The target is a bacterial itaconyl-CoA hydratase: MSADVVQRGLFYEELEEGVRYVHRPGRTLTEADDVLFSTLTMNPQGLHLDAAWAATQPFGRPLTNSMLTLATLVGLAVAHLNRDTTVANLGFSEVAFPHPVFHGDTLYGETTVRAKRLSRSRPGEGVVTFEHVGRNQADDVVARAVRTALVRTQEGP

Starting nanobody (the binder), numbered sequentially along its chain: QVQLVESGGALVQPGGSLRLSCAASGFTDDDNRDRWYRQAPGKEREWVATIISSLGRIAYEDSVKGRFTISRDDARNTVYLQMNSLKPEDTAVYYCAKPVEPSSDWEDKLSWGQGTQVTVSS

The predicted pose of the binder on its target:
């Protein structure tokens, strides 16, 4: 037997409803991240790219792209819950950004399992509904998403 | 009925120290997510510090780092803000805040105290 412990996410059976999974580490979102993400994804909003113009807008400074915030929120859960045990994302619902995120803010992620069921059409896989909550360093909710995914069981097909 | 009661605000000289307290009652869970905010005259309320004792997490707004310390006495359900090296810019009404409901809601609904006045003047 190998003495090695290989890092992985959780299989279907290991995911517990009603448990709050608190993810570490947090991720600071920087100007560089926001410029790279926004340009990579072809989002030319002055709010993300034009600080001189953003200074004239209601927030008075550049705003982090909410799609970057959402992607990061999901990513913060991956090492803990999904690494190599998730087959695919099926969809997102209930996506909201209650507070703005600015460059230099740190995003922390928390996840609960809302529901799970074995797949009727895909043996060895279950459908899991995750609720992801993202909070900044002040503990304000800055992002929330419900994500449905296919997750492997410990017993393969 | 949830309640937050701040105390300890006073008039102090620049460079002085002050400790604020916030006693909490009526909260029904063990979610020890406590925050301090402040509001100077004519300005918006601004975040100062957060402690989440169950997660071992503490954070400060940049202008108070190294001068202010947030702490919590779980047995007394009381959060403190130790303020050292006080400056005239720290003059404000200080509020503690705590979530009313679990963090799974769309947006946390915060309960607020009535505030305590801190004045830093020579």
């Amino acid at each position: 037997m190998s003495a090695d412990v290989v890092q992985r996410g959780l299989f279907y059976e290991e995911l517990e409803e009603g448990v709050r999974y608190v993810h570490r580490p947090g991720r600071t979102l920087t100007e560089a991240d926001d410029v790279l993400f926004s340009t990579l994804t072809m989002n030319p909003q002055g709010l993300h790219l034009d600080a001189a113009w953003a200074a004239t807008q209601p927030f008075g400074r550049p705003l982090t792209n909410s799609m970057l915030t959402l992607a990061t929120l999901v990513g913060l859960a991956v090492a803990h819950l999904n690494r190599d045990t998730t087959v695919a994302n099926l969809g997102f619902s209930e996506v909201a950004f209650p507070h703005p995120v600015f460059h230099g803010d740190t995003l922390y992620g928390e996840t609960t399992v809302r529901a799970k069921r074995l797949s009727r059409s895909r043996p060895g896989e279950g459908v899991v509904t995750f609720e992801h909550v993202g909070r900044n360093q002040a503990d304000d909710v800055v992002a929330r998403a419900v994500r449905t995914a296919l997750v492997r069981t410990q017993e393969g097909p | 009925q949830v309640q937050l009661v701040e105390s300890g605000g006073a008039l102090v000289q620049p460079g002085g120290s002050l400790r604020l307290s916030c006693a909490a009652s009526g909260f029904t869970d063990d979610d020890n997510r406590d925050r301090w905010y402040r509001q100077a005259p004519g300005k918006e309320r601004e975040w100062v510090a957060t402690i989440i004792s169950s997660l071992g997490r503490i954070a400060y707004e940049d202008s108070v780092k190294g001068r202010f310390t947030i702490s919590r006495d779980d047995a007394r359900n009381t959060v403190y803000l130790q303020m050292n090296s006080l400056k005239p810019e720290d003059t404000a009404v200080y509020y503690c805040a705590k979530p009313v409901e679990p963090s799974s809601d769309w947006e946390d609904k915060l309960s607020w105290g009535q505030g305590t006045q801190v004045t830093v003047s020579s």

All structures and binding outcomes here are predictions from modeled interfaces, not measurements.

The first variant combines Asp31Glu in CDR1 with Asp108Met in CDR3 and is predicted to bind better than the starting design. Asp31 has no stable contact with the target, whereas the longer Glu31 reaches a salt bridge with target Arg20. Asp108 pairs with target Arg135 but also lies near the like-charged target Asp139; neutral Met108 only grazes this patch. Nearby, binder Trp106 replaces Glu107 against target Pro98. The new salt bridge and the relief of repulsion may both help, but their effects cannot be separated. Both mutations are carried forward in the current lead.

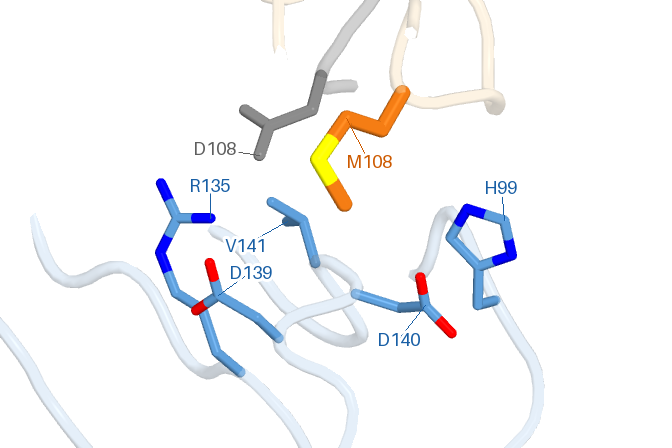
Asp108Met near target Arg135, Asp139, Asp140 and Val141, with the old side chain in gray, the new one in orange and target residues in blue. These views use one predicted model apiece and draw its polar contacts as dashes; a bond that most other predictions lack is treated as absent in the text.

Pairing Arg33Leu in CDR1 with Thr50Ser in CDR2 is predicted to weaken binding greatly. In the current lead, Arg33 forms salt bridges with target Glu110 and Asp139, while Thr50 rests on target Ala138 and hydrogen-bonds to its backbone. Leucine removes the charge, and serine keeps the hydroxyl but loses a methyl group. The variant cannot be placed reliably on the target, and either loss could be responsible.

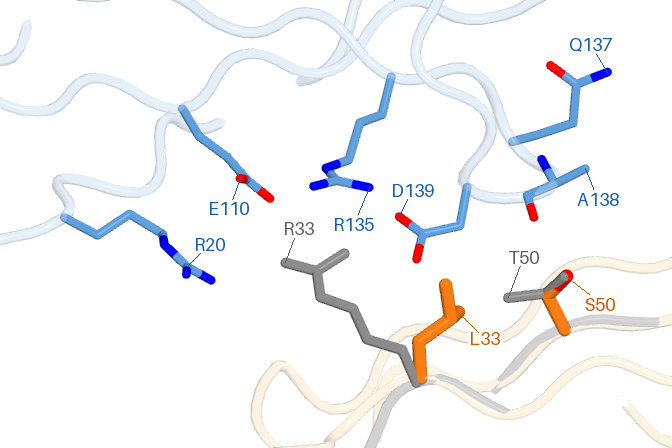
Arg33Leu and Thr50Ser, overlaid on the current lead's pose, with target Glu110, Arg135, Ala138 and Asp139.

Trp106Met, in CDR3, leaves predicted binding essentially unchanged. The tryptophan ring lies against target Ala96 and Pro98, while methionine settles against target Arg144. One packing contact appears to substitute for another, suggesting some tolerance at this position. The current lead keeps Trp106.

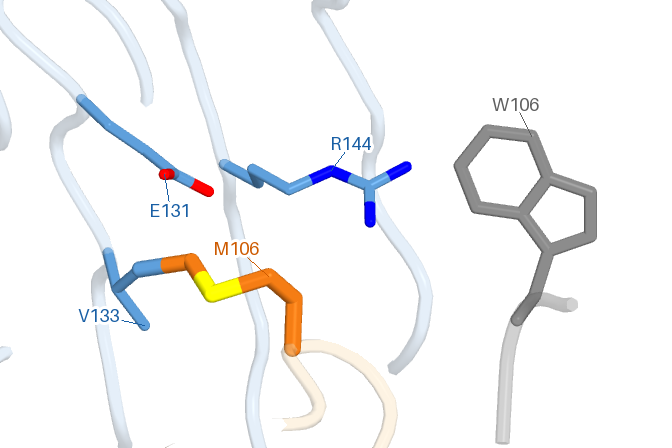
Trp106Met, with the old binder overlaid on the new pose, beside target Glu131, Val133 and Arg144.

A variant with Thr50Asn and Arg57Lys, both in CDR2, ranks far lower than the current lead. Asparagine replaces the branched threonine at target Ala138 with a longer amide. Lysine preserves the charge of Arg57 but lacks its flat guanidinium group, which may suit its packing partner, target Tyr108. No dependable binding geometry emerges, so the loss cannot be assigned to either mutation.

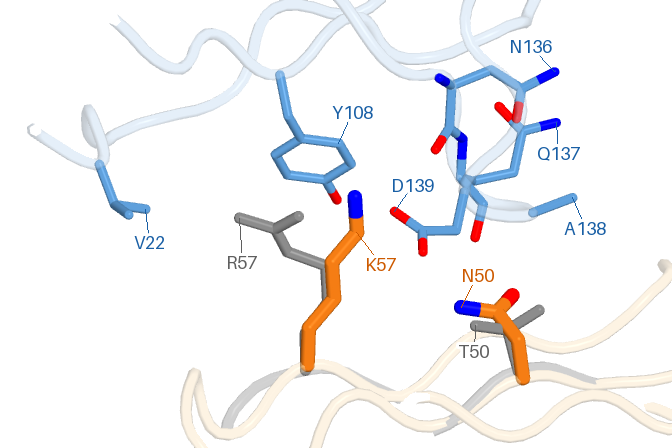
Thr50Asn and Arg57Lys, overlaid on the current lead's pose, with target Tyr108, Gln137 and Ala138.

Ile52Leu, in CDR2, gives a much poorer predicted binder. Ile52 sits against target Asp139, and with leucine the arrangement of the complex becomes uncertain. The two side chains have the same size and similar hydrophobicity, so shape is the likely issue: isoleucine branches next to the backbone, and leucine one carbon farther out.

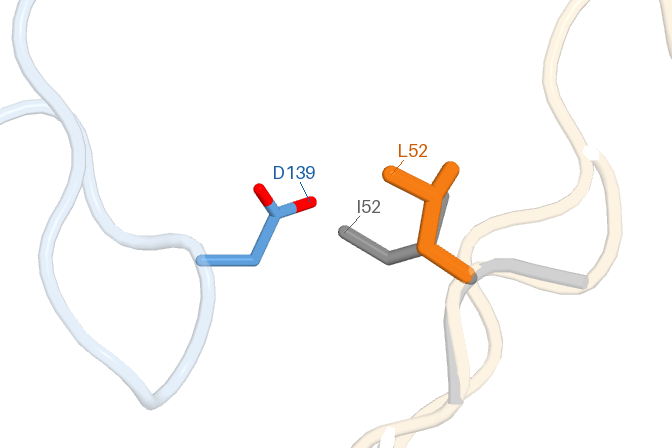
Ile52Leu, overlaid on the current lead's pose, beside target Asp139.

With Ala59Tyr in CDR2, the nanobody is predicted to bind far worse. The alanine methyl group touches target Gln137. A bulky, rigid ring may not fit in that space, although the modeled complex is too uncertain to show what tyrosine does.

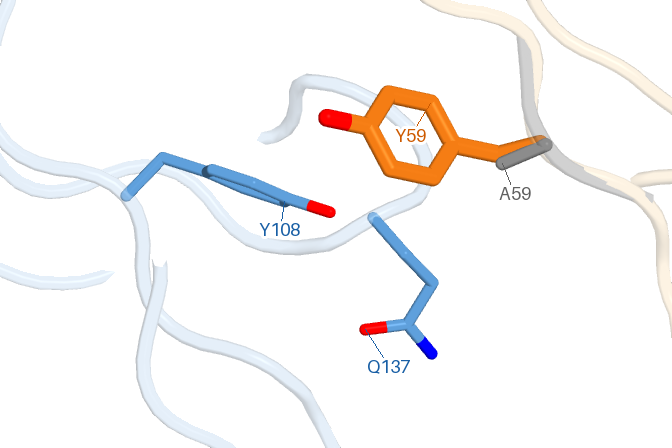
Ala59Tyr, overlaid on the current lead's pose, with target Tyr108 and Gln137.

The CDR3 mutations Pro99Leu and Met108Asp together are predicted to weaken binding. Pro99 makes no persistent target contact, and Leu99 only brushes target Arg135. Asp108 recovers its original salt bridge with that arginine, but binder Arg35 loses its salt bridge to target Asp140, and binder Trp106 leaves target Pro98. An acid at 108 may be poorly suited to the neighboring target aspartates, though a cost from replacing the loop-stiffening proline is also possible.

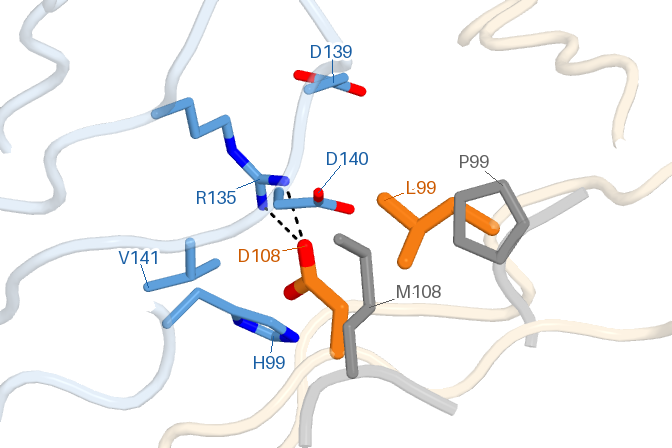
Pro99Leu and Met108Asp near target Arg135, Asp139, Asp140 and Val141.

Ile52Arg ranks far lower than the current lead. A positive charge might seem a natural partner for target Asp139, which Ile52 touches, yet the variant has no well-defined docking position. Binder Arg33 and Arg35 already pair with that aspartate, so another arginine may crowd and repel them. As with leucine, the result points to a need for the particular shape of isoleucine.

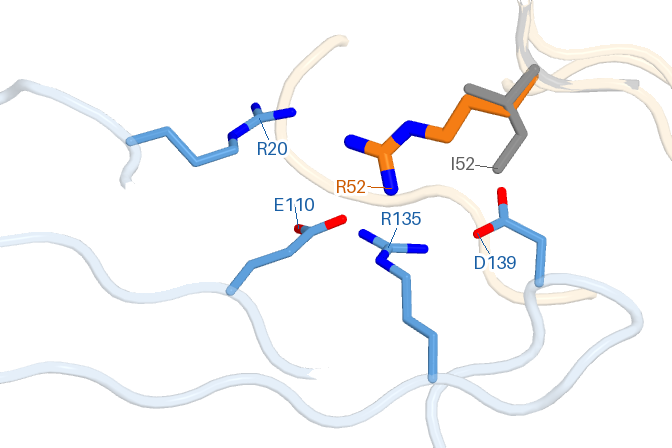
Ile52Arg, overlaid on the current lead's pose, with target Arg20, Glu110, Arg135 and Asp139.

Arg33Asn, on its own, is predicted to weaken binding sharply. Short, neutral asparagine cannot reproduce the salt bridges to target Glu110 and Asp139, and the model yields no trustworthy complex. Although Arg33 lies close to the like charges of target Arg20 and Arg135, its acidic partners and its packing against Arg135 appear to outweigh that repulsion.

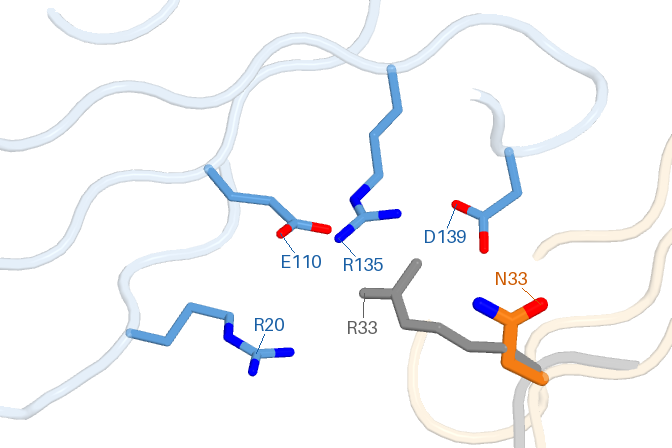
Arg33Asn, overlaid on the current lead's pose, with target Arg20, Glu110, Arg135 and Asp139.

Combining Trp106Met with Met108Trp produces a poorer predicted binder. Trp108 lies against target Pro98 and Val141, a fuller contact than Met108 makes, but Met106 only skims target Pro98 and Arg144 in place of the tryptophan's packing. Binder Asp105 also comes near the like-charged target Glu131. Because Trp106Met alone is about neutral, the cost probably comes from the bulk at 108 or from the combination.

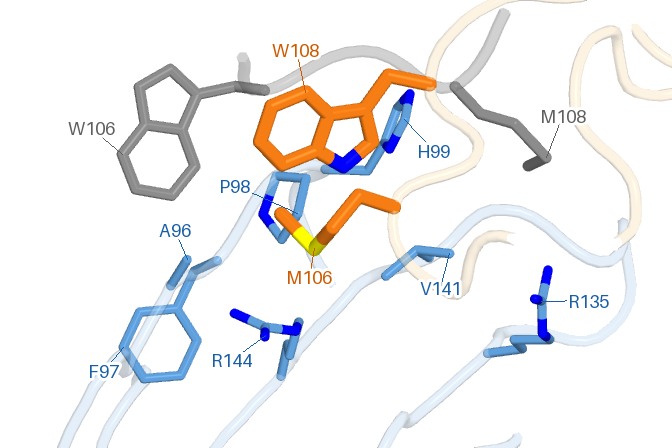
Trp106Met and Met108Trp with target Ala96, Pro98, Val141 and Arg144.

The Arg57Tyr variant is predicted to bind worse. Tyrosine retains the contact with target Tyr108 and adds packing against target Gln137, along with a hydrogen bond to its backbone. Elsewhere, however, binder Leu55 loses its backbone hydrogen bond to target Arg24, and binder Ala59 and Trp106 separate from target Gln137 and Pro98, respectively. The local gain seems to come at the expense of the wider fit.

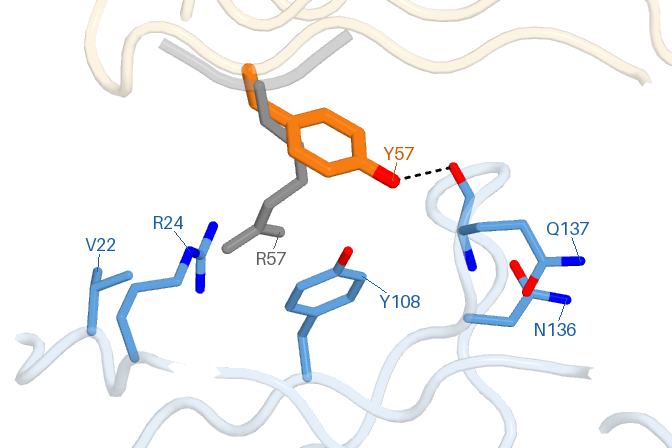
Arg57Tyr with target Val22, Arg24, Tyr108 and Gln137.

Arg57Phe together with Trp106Ala ranks lower than the current lead. Phe57 keeps the contact with target Tyr108 and adds target Gln137, while Ala106 gives up the packing at target Ala96 and Pro98. Binder Arg33 no longer packs against target Asp139, and the backbone hydrogen bond from binder Leu55 to target Arg24 again disappears. That repeated loss suggests that an aromatic ring at 57 shifts CDR2, although removing the tryptophan may also contribute.

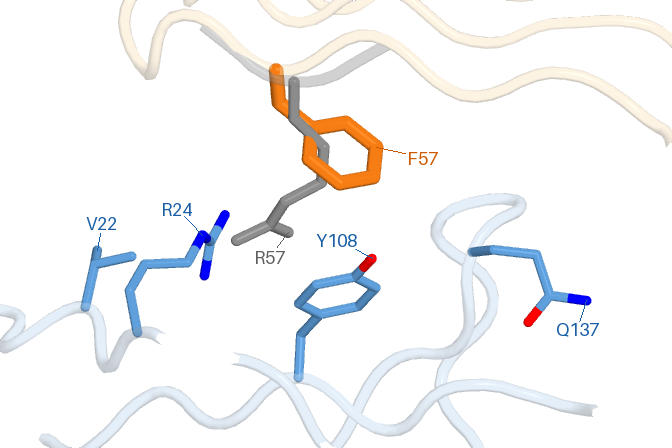
Arg57Phe with target Val22, Arg24, Tyr108 and Gln137.

Thr50Met is predicted to weaken binding severely. Methionine has no hydroxyl for the hydrogen bond to the backbone of target Ala138, and it is longer than the threonine that fits against this residue. Its own contacts cannot be read with confidence, but this single mutation suggests that position 50 needs a compact hydrogen-bonding side chain.

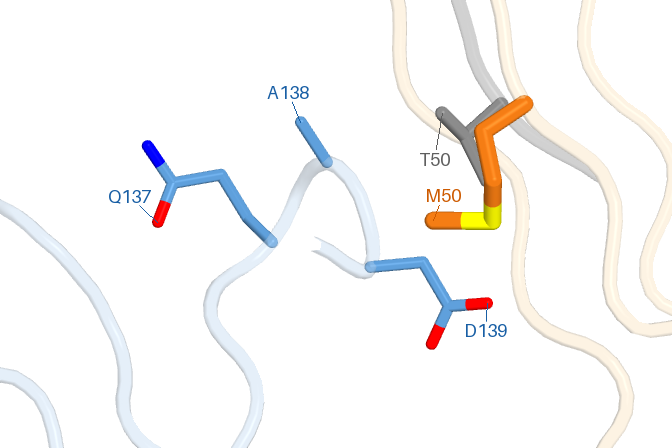
Thr50Met with target Gln137, Ala138 and Asp139.

Arg35Leu, in CDR1, makes a far poorer predicted binder. Arg35 forms salt bridges with target Asp139 and Asp140, and it also lies against Asp139 and hydrogen-bonds to its backbone. Leucine can supply none of the polar interactions, which probably explains why the variant finds no convincing position on the target.

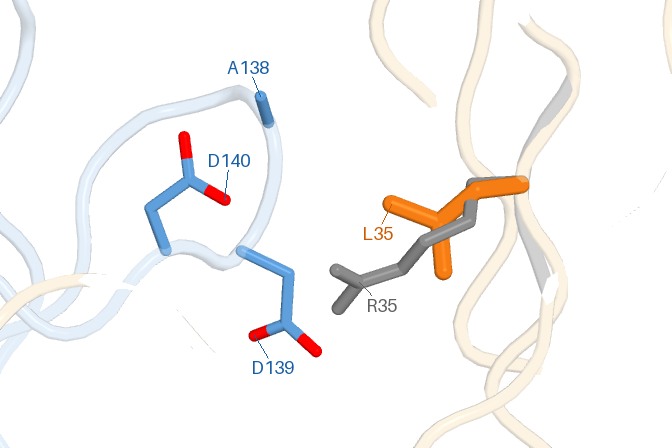
Arg35Leu, overlaid on the current lead's pose, with target Ala138, Asp139 and Asp140.

Ala59Asn is predicted to strengthen binding. Asparagine preserves alanine's packing against target Gln137 and adds a hydrogen bond to target Tyr108. Binder Arg35 loses its salt bridge with target Asp140, apparently an affordable cost. Set beside Ala59Tyr, this suggests that the site has room for a modest polar group but not for a large ring. The variant becomes the current lead.

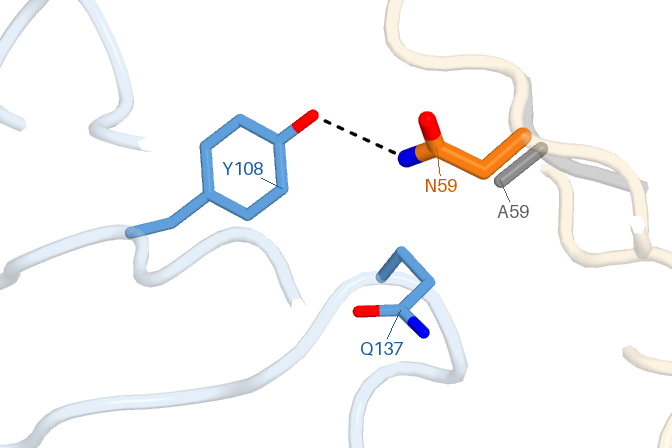
Ala59Asn with target Tyr108 and Gln137.

Glu107Arg, a charge reversal in CDR3, ranks higher than the current lead. Neither side chain holds a lasting contact with the target, so direct contacts do not explain the gain. A hydrogen bond does appear between binder Ser103 and target Arg20, which may reflect a change in the loop's conformation. Arg107 is carried forward.

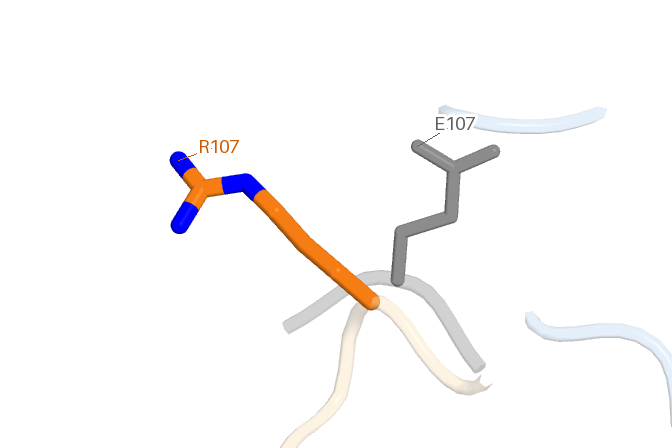
Glu107Arg, with no target residue close enough to be drawn.

Arg35Leu, now made on the lead containing Asn59 and Arg107, is predicted to bind much worse. Leucine merely rests against target Ala138, whereas arginine provides a salt bridge to target Asp139 and hydrogen bonds to the backbones of both residues. Binder Thr50 exchanges its contacts with Ala138 for a hydrogen bond to the backbone of target Gln137, and binder Ser103 releases target Arg20. A large loss in both backgrounds supports a role for Arg35 as a polar anchor.

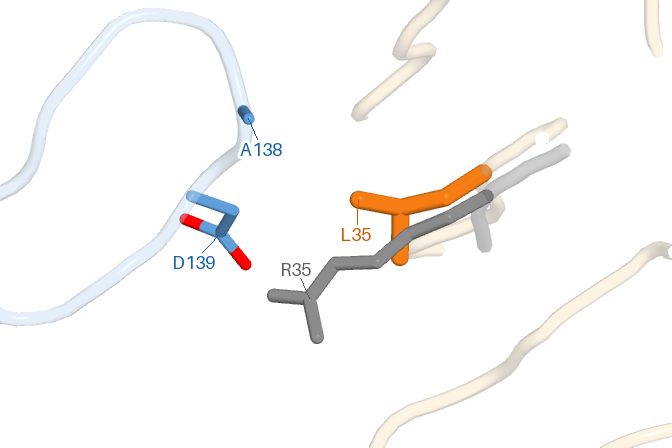
Arg35Leu with target Ala138 and Asp139.

The best design overall carries Asp31Glu, Ala59Asn, Glu107Arg and Asp108Met. Its interface is modeled with confidence, and it is predicted to bind far better than the starting nanobody.

Final sequence: QVQLVESGGALVQPGGSLRLSCAASGFTDDENRDRWYRQAPGKEREWVATIISSLGRINYEDSVKGRFTISRDDARNTVYLQMNSLKPEDTAVYYCAKPVEPSSDWRMKLSWGQGTQVTVSS

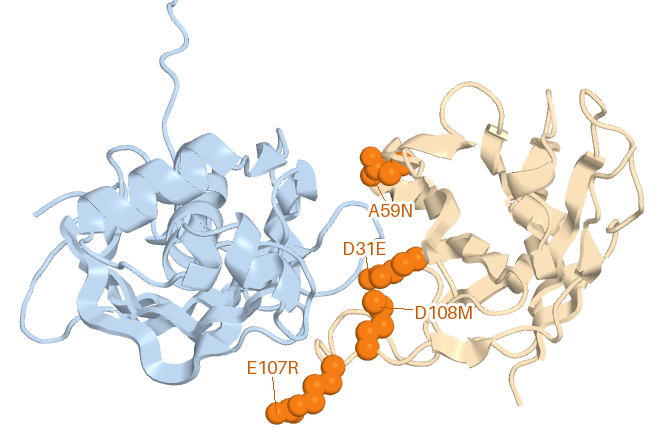
The whole final complex, with the target in pale blue, the binder in pale orange and side chains that differ from the start as orange spheres.

The predictions favor a binder that grips the target loop from Gln137 to Asp139 with positive charge, hydrogen bonds to the backbone and closely fitted side chains. Binder Arg33 pairs with target Glu110 and Asp139, and binder Arg35 engages Asp139 and the loop backbone. Position 50 favors compact, hydroxyl-bearing threonine, and position 52 the exact branching of isoleucine. Binder Trp47 packs against the same loop, and Leu55 contacts target Val22 and Arg24, although neither binder position is varied here.

Around this core, the predictions favor asparagine at binder position 59, which hydrogen-bonds to target Tyr108 and the Gln137 backbone, and arginine at 57 against that tyrosine. Glutamate at 31, reaching target Arg20, and neutral methionine at 108 are supported as a pair. CDR3 appears more tolerant: position 106 accepts tryptophan or methionine, and arginine at 107 seems to help indirectly. The changes to avoid are removing the charge at 33 or 35, reshaping 50 or 52, and placing aromatic rings at 57 or 59; aspartate and tryptophan at 108 are disfavored less certainly. An added contact is best judged together with whatever it displaces elsewhere in the interface.